Editing a minibinder against a Chryseobacterium GRAM domain-containing protein

The target is a GRAM domain-containing protein from the Chryseobacterium group.

Target sequence: MSSPIEIINSTNYIISGEISYMTVFCSSHYFFVKPNTNWESEKRGICPIVQVSAMIRTPRGVFTAKPFVSIGTAYSSFEVIQTRENVFCVTRSRNKTNKKSVILESSDHFF

Starting binder: MTEKEIETVAAKAYFIIAKGDRAALEEMKRELRQFSKDDLRAILEILRGMLSDSDDPEAWAESQGESARELLEFLEEAIAQ

Modelled complex:
């Protein structure tokens, strides 16, 4: 597996955070992501990830997202979302049907 | 150091400031002493940009603002030596 790690900031705020790995041989990665943008690591995702944490800078304060926690995952795409006022979480970015696909209109009809 | 490596060091510094973790701040200072002056200048420039994008000190607790100032002063001093 050689995908870079991706952090999608689906919030209207600056986020910063840490990606933690299963083994000491893989140093943590740190990210700073502007609102509604994506960040990618340089590294390929060969080390299983055990935690992705984020903090969100808002006008009302710095809030800590509910982290993504795993016993070790090969997934390499994560998203920070706001679930309620001043409540955030880090989740895997698995569902791409509406966010990344313009192919939904791949309704090439034979007309 | 590559630009991406420098960026990750600056992002780590920002994360530590935002977290308000004093022990991590001291460890960060020790880590920073191991970089060359050219690398420290690059880290400082990026960190200042990150802090500037985070405009209003109103969003930060007083201790976070103190930590930011402390780390910036540390970097400036290390470069000036």
């Amino acid at each position: 597996m050689s995908s870079p790690i991706e952090i999608i900031n689906s919030t209207n705020y600056i986020i910063s955070g840490e990606i933690s790995y299963m083994t000491v041989f893989c140093s943590s990665h740190y990210f700073f992501v502007k609102p509604n943008t994506n960040w990618e690591s340089e590294k390929r995702g060969i080390c299983p990830i055990v935690q992705v944490s984020a903090m969100i800078r808002t006008p009302r304060g710095v809030f800590t997202a509910k982290p993504f926690v795993s016993i070790g995952t090969a997934y390499s795409s994560f998203e920070v979302i706001q679930t309620r006022e001043n409540v955030f979480c880090v989740t895997r970015s698995r569902n791409k049907t509406n966010k990344k696909s313009v192919i939904l209109e791949s309704s090439d009809h034979f007309f | 150091m590559t630009e991406k490596e420098i960026e990750t060091v600056a992002a780590k510094a920002y994360f530590i400031i935002a977290k308000g973790d004093r022990a991590a701040l001291e460890e960060m200072k020790r880590e920073l002493r191991q970089f060359s002056k050219d690398d420290l200048r690059a880290i400082l420039e990026i960190l200042r940009g990150m802090l500037s994008d985070s405009d209003d000190p109103e969003a930060w607790a007083e201790s976070q603002g103190e930590s930011a100032r402390e780390l910036l002063e540390f970097l400036e001093e290390a470069i000036a030596q």

All structures and effects described here are model predictions, and none has been checked by experiment.

Step 1 makes two edits to the starting binder, Ala11→Arg and Met50→Gly. Predicted affinity is much lower, and the model cannot place the variant reliably. Ala11, in helix 1, had rested against target Tyr30 and Phe31, and Met50, in helix 3, against target Phe32. Arginine may crowd the first site, while glycine strips the second of its side chain.

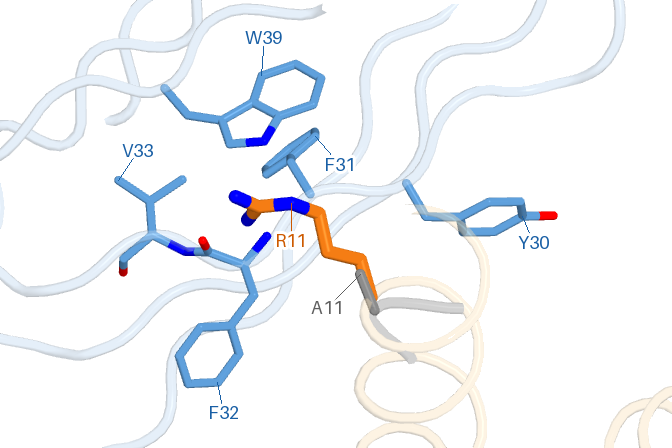
Ala11→Arg overlaid on the earlier pose near target Tyr30, Phe31 and Phe32, with the old side chain gray, the new one orange and target residues blue. These views use one predicted model apiece and draw its polar contacts as dashes; the text follows the consensus of the predictions, so the two can differ.

Step 2 returns to the start with Glu5→Ser, Phe15→Tyr and Met50→Phe. The predicted effect is positive. Tyr15 keeps the same target neighbors, Ser16, Gly17, Glu18, Tyr30 and Met55, and adds a hydroxyl to this partly polar patch. Phe50 sets a ring against target Phe32, plausibly a better match, while position 5 stays peripheral. No edit can be credited alone, and all three enter the best design so far.

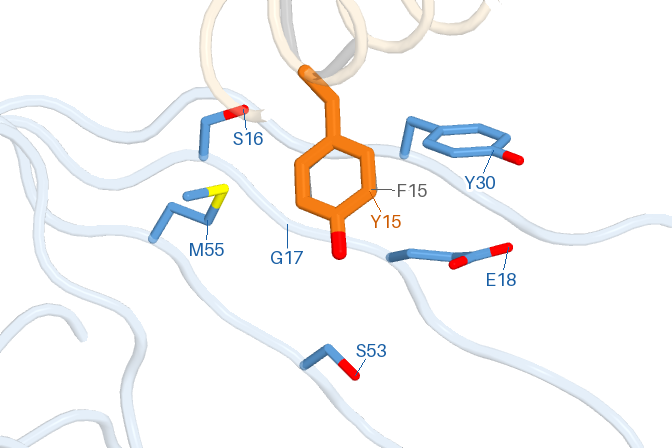
Phe15→Tyr among target Ser16, Gly17, Glu18, Tyr30 and Met55.

Step 3 combines Ala11→Gln, Ala18→Gly and Phe50→Leu. Computed binding goes down sharply, and the edits are dropped. Gln11 keeps target Tyr30 but loses Phe31; Leu50 still meets Phe32, and position 18 remains marginal. Binder Lys4 and Thr8 lose their hydrogen bonds to the backbone of target Glu40 and Tyr30, suggesting that helix 1 sits less well.

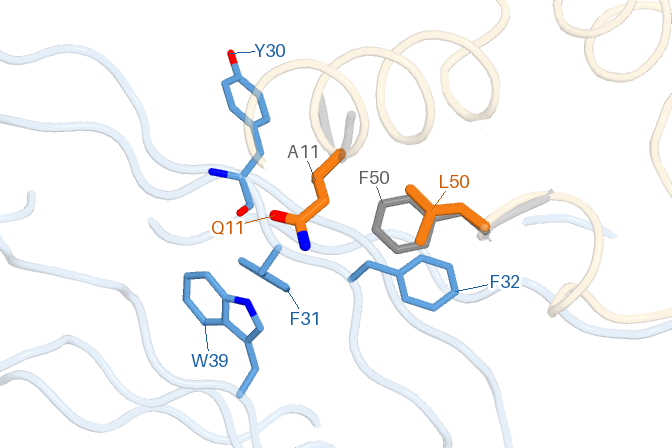
Ala11→Gln and Phe50→Leu beside target Tyr30, Phe31 and Phe32.

Step 4, with Lys12→Pro, Phe50→Met and Asp56→Asn, is predicted to be strongly deleterious and is discarded. Positions 12 and 50 keep their partners, and loop residue 56 trades a hydrogen bond with target Arg57 for one with the backbone of Pro59. Binder Lys4 and Thr8 again lose their hydrogen bonds, perhaps because proline distorts helix 1.

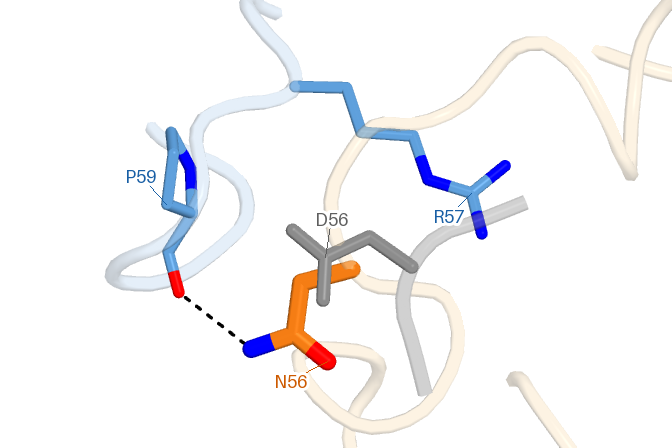
Asp56→Asn near target Arg57 and Pro59.

Step 5 pairs Glu7→Pro with Phe50→Leu. Predicted affinity is far lower, so neither stays. Position 7 only grazes the target either way, and Leu50 still reaches target Phe32. The same two helix 1 hydrogen bonds disappear. Proline may again be straining the helix, though the loss of the Phe50 ring could also matter.

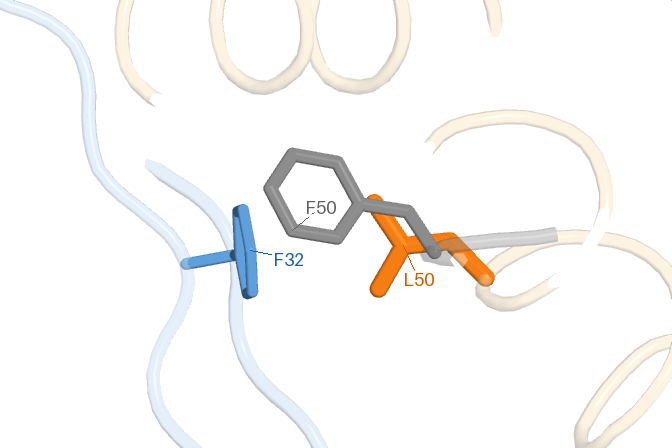
Phe50→Leu next to target Phe32.

Step 6 introduces Lys4→Tyr, Ser5→Tyr and Ala59→Glu. The set is predicted to weaken binding and is not kept. Tyr4 still lies against target Glu42, but lacks the positive charge suited to this acidic spot and loses the hydrogen bond to Glu40. Tyr5 finds no lasting partner. In helix 4, Glu59 keeps target Pro59 but loses Arg57.

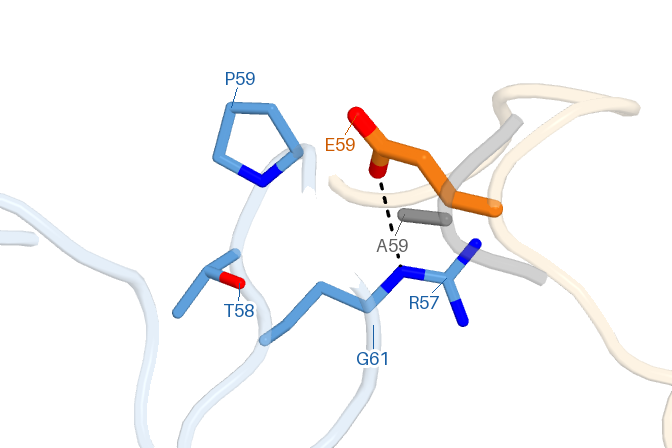
Ala59→Glu near target Arg57 and Pro59.

Step 7 tries Tyr14→Met and Asp53→Tyr. The predicted effect is strongly negative, and both are dropped. Met14 reaches target Phe32 but no longer Ser16. In the loop, Tyr53 gives up a salt bridge with target Lys34 for contact with Ile14, Lys34 and Pro35. Binder Asp56 also loses its hydrogen bond to target Arg57. The added surface apparently does not repay these losses.

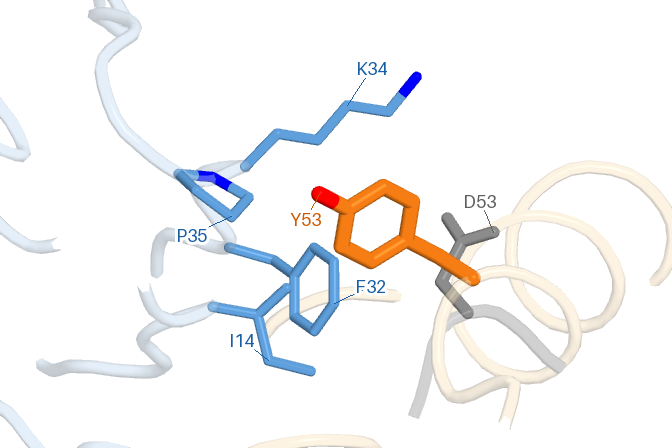
Asp53→Tyr beside target Ile14, Lys34 and Pro35.

Step 8 makes Asp55→Glu and Glu58→Val, which together are predicted to be neutral. Both positions only skim the target around Arg57 and Pro59, before and after, which may be why they tolerate change. The step 2 design remains the best design so far.

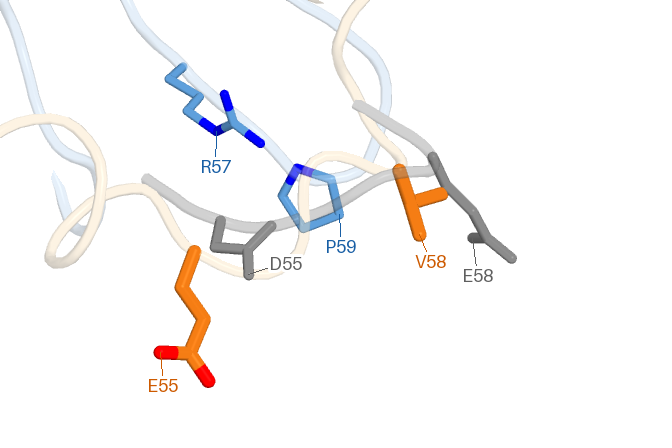
Asp55→Glu and Glu58→Val near target Arg57 and Pro59.

Step 9 brings Thr8→Met, Lys12→Val and Trp60→Tyr. Computed binding falls steeply, with no dependable placement, and the edits are discarded. Methionine cannot supply the side-chain hydrogen bond that threonine offered the backbone of target Tyr30. Valine is shorter than the lysine that lay against that ring, and Trp60 had covered target Arg57. Any of these changes could contribute.

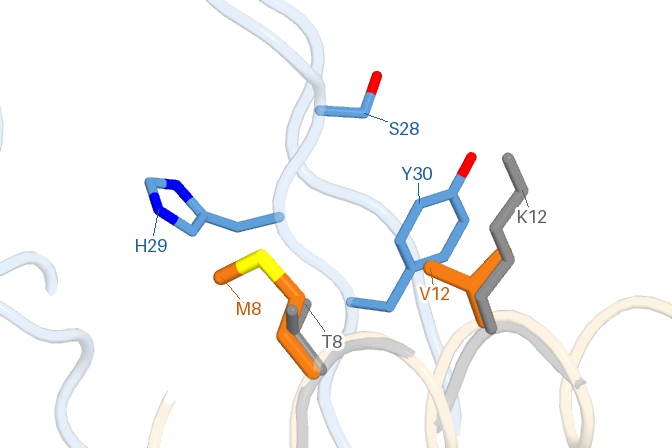
Thr8→Met and Lys12→Val overlaid on the earlier pose near target Ser28, His29 and Tyr30.

Step 10 applies Thr8→Asn and Pro57→Met. Predicted affinity is higher, and this becomes the best design so far. Asn8, small and polar, preserves the hydrogen bond to the backbone of target Tyr30. Binder Pro57, in helix 4, had no lasting contact, whereas Met57 hydrogen-bonds through its backbone to target Arg57. That bond may help, but the two edits are not separated.

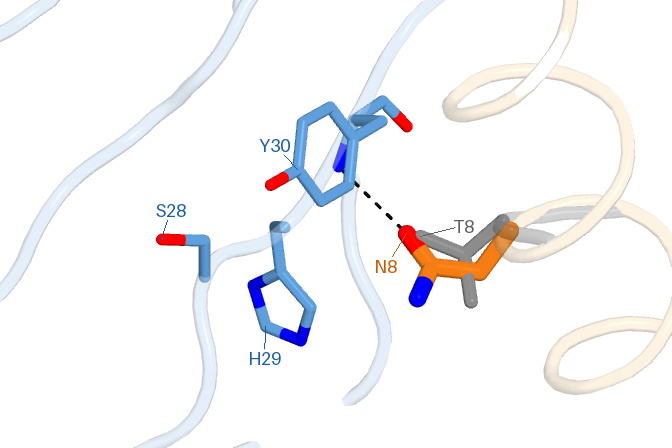
Thr8→Asn beside target Ser28, His29 and Tyr30.

Step 11 adds Glu58→Lys and Trp60→Phe. The pair is predicted to strengthen binding and is carried forward. Lys58 makes no sustained contact, while Phe60 keeps target Arg57 and also reaches the hydrophobic Val62. Target Arg57 gains hydrogen bonds from binder Tyr14 and the Phe50 backbone, and closer contact with Asp56. The smaller ring may let these groups settle around the arginine.

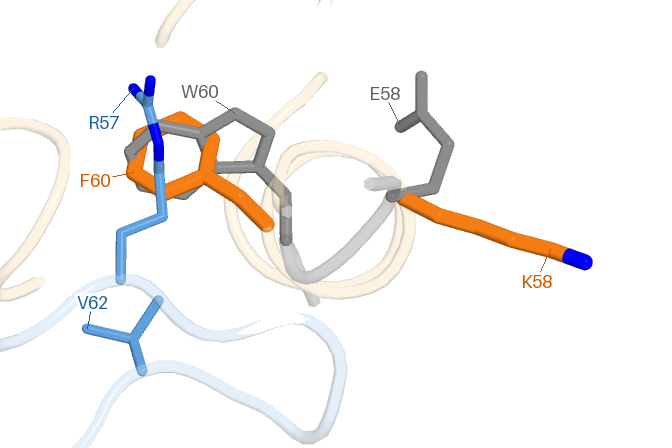
Trp60→Phe and Glu58→Lys, with target Arg57 and Val62.

Step 12 tests Lys4→Asn, Ala18→Lys and Phe60→Lys. The predicted effect is heavily negative, the binder's position becomes uncertain, and nothing is kept. Asn4 removes the charge beside target Glu40 and Glu42. The new lysines put charge where Ala18 lay near target Met55 and Val62 and where Phe60 met Arg57 and Val62, probably poor surroundings for it.

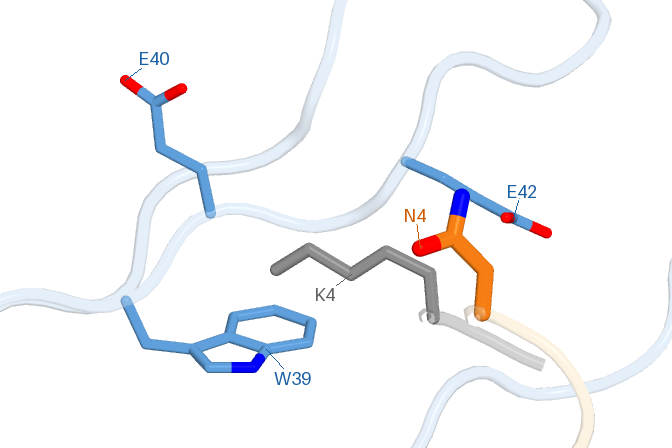
Lys4→Asn overlaid on the earlier pose near target Trp39, Glu40 and Glu42.

Step 13, Ala11→Val with Tyr14→Met, is predicted to weaken binding greatly and is set aside. Again the model finds no trustworthy arrangement. Branched valine may fit poorly against target Tyr30 and Phe31. Methionine lacks both the ring that lay on target Ser16 and Phe32 and the hydroxyl available to Arg57.

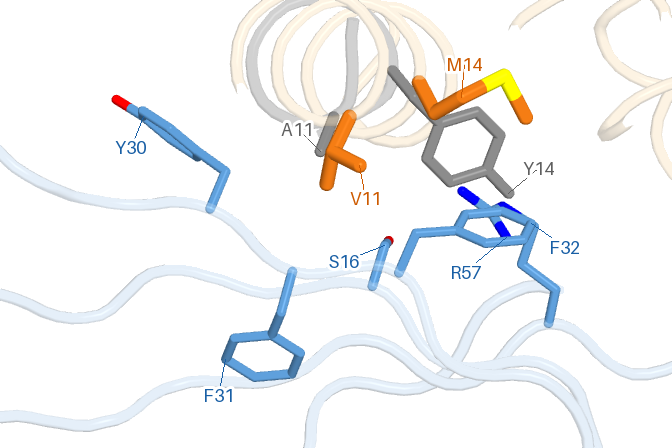
Ala11→Val and Tyr14→Met with target Ser16, Tyr30, Phe31, Phe32 and Arg57.

Step 14 combines Ala11→Tyr, Met57→Glu and Phe60→Trp. Predicted affinity is much lower, so the edits are dropped. Tyr11 extends its reach to target Phe32 and Trp39, but binder Glu57 loses hold of target Arg57 despite the opposite charge, and Trp60 gives up Val62. Touching more residues at one site does not guarantee a better design.

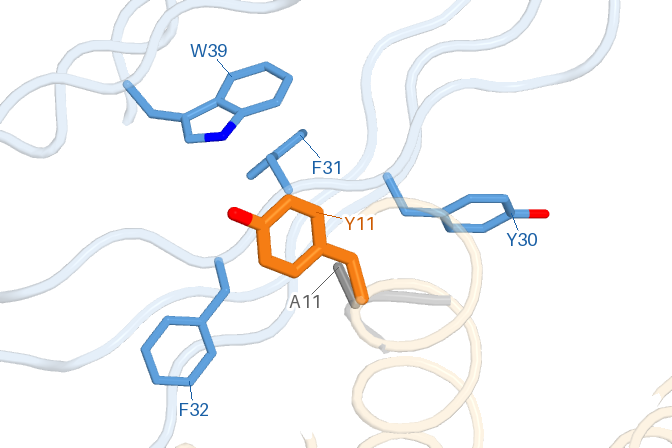
Ala11→Tyr among target Tyr30, Phe31, Phe32 and Trp39.

Step 15 makes Lys12→Gly and Asp55→Ala. Computed binding goes down a long way, and neither is retained. Gly12 only brushes target Tyr30, where lysine's long chain had lain, and glycine also tends to loosen helices. Ala55 loses a faint contact with target Pro59, and neighboring binder Asp56 loses its packing against target Arg57, Thr58 and Pro59. Either region could be responsible.

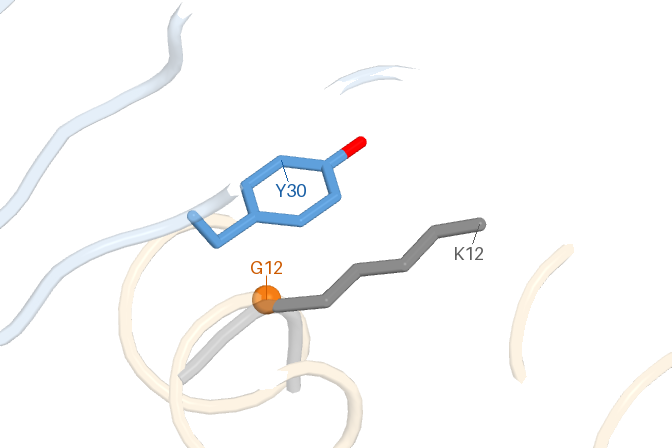
Lys12→Gly beside target Tyr30.

Step 16 introduces Tyr14→Lys, Phe50→Tyr and Ala59→Gly. The combination is predicted to be strongly deleterious and is not kept. Tyr50 gains contact with target Ile14 and hydrogen-bonds to Arg57, while position 59 stays marginal. Lys14 retains target Phe32 but loses Ser16 and Arg57, and binder Asp56 loses its salt bridge to that arginine. A positive charge near the arginine may be unwelcome.

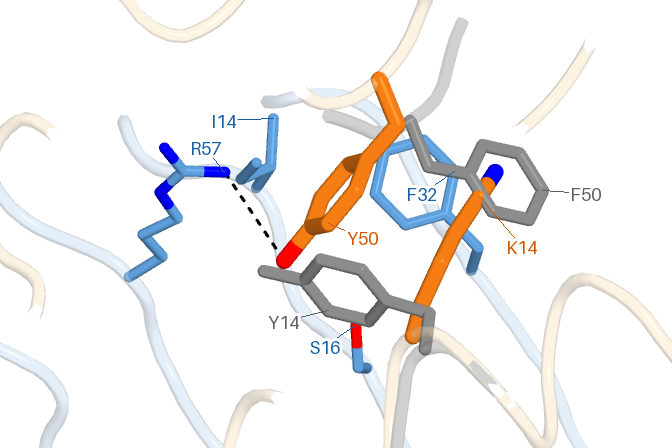
Phe50→Tyr and Tyr14→Lys with target Ile14, Ser16, Phe32 and Arg57.

The best design overall comes from step 11. It carries Glu5→Ser, Thr8→Asn, Phe15→Tyr, Met50→Phe, Pro57→Met, Glu58→Lys and Trp60→Phe. Its predicted binding is much stronger than that of the start, and its interface is modelled with confidence.

Final binder: MTEKSIENVAAKAYYIIAKGDRAALEEMKRELRQFSKDDLRAILEILRGFLSDSDDMKAFAESQGESARELLEFLEEAIAQ

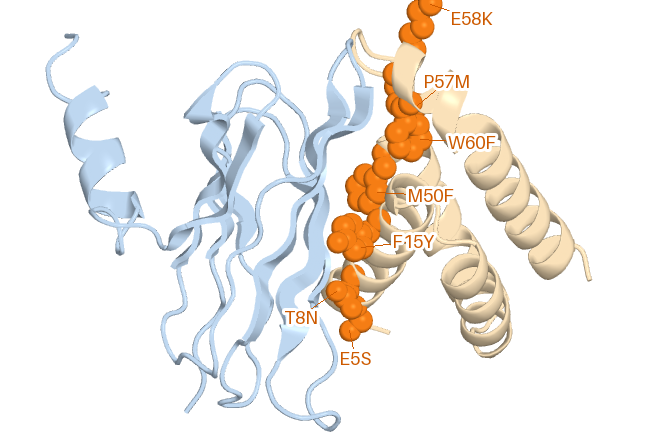
The final complex, with the target pale blue, the binder pale orange and side chains that differ from the start as orange spheres.

Because edits always come in groups, preferences at single positions are inferences. The predictions favor an intact helix 1 along the target's strands. It has lysine at position 4 by target Glu40 and Glu42, a small hydrogen-bonding side chain at 8 for the Tyr30 backbone, alanine at 11 against Tyr30 and Phe31, and a long side chain at 12 on Tyr30. Binder Tyr14 spans target Ser16, Phe32 and Arg57, while an aromatic ring at 15 covers the patch around Gly17 and Met55, which binder Lys19 also meets.

Beyond that helix, the predictions favor phenylalanine at 50 against target Phe32, and a cluster around target Arg57: binder Asp56 for a salt bridge, Met57 alongside, and Phe60 reaching on to target Val62. They disfavor proline or glycine in helix 1, anything larger than alanine at 11, loss of Tyr14, and new positive charge at 14 or 60.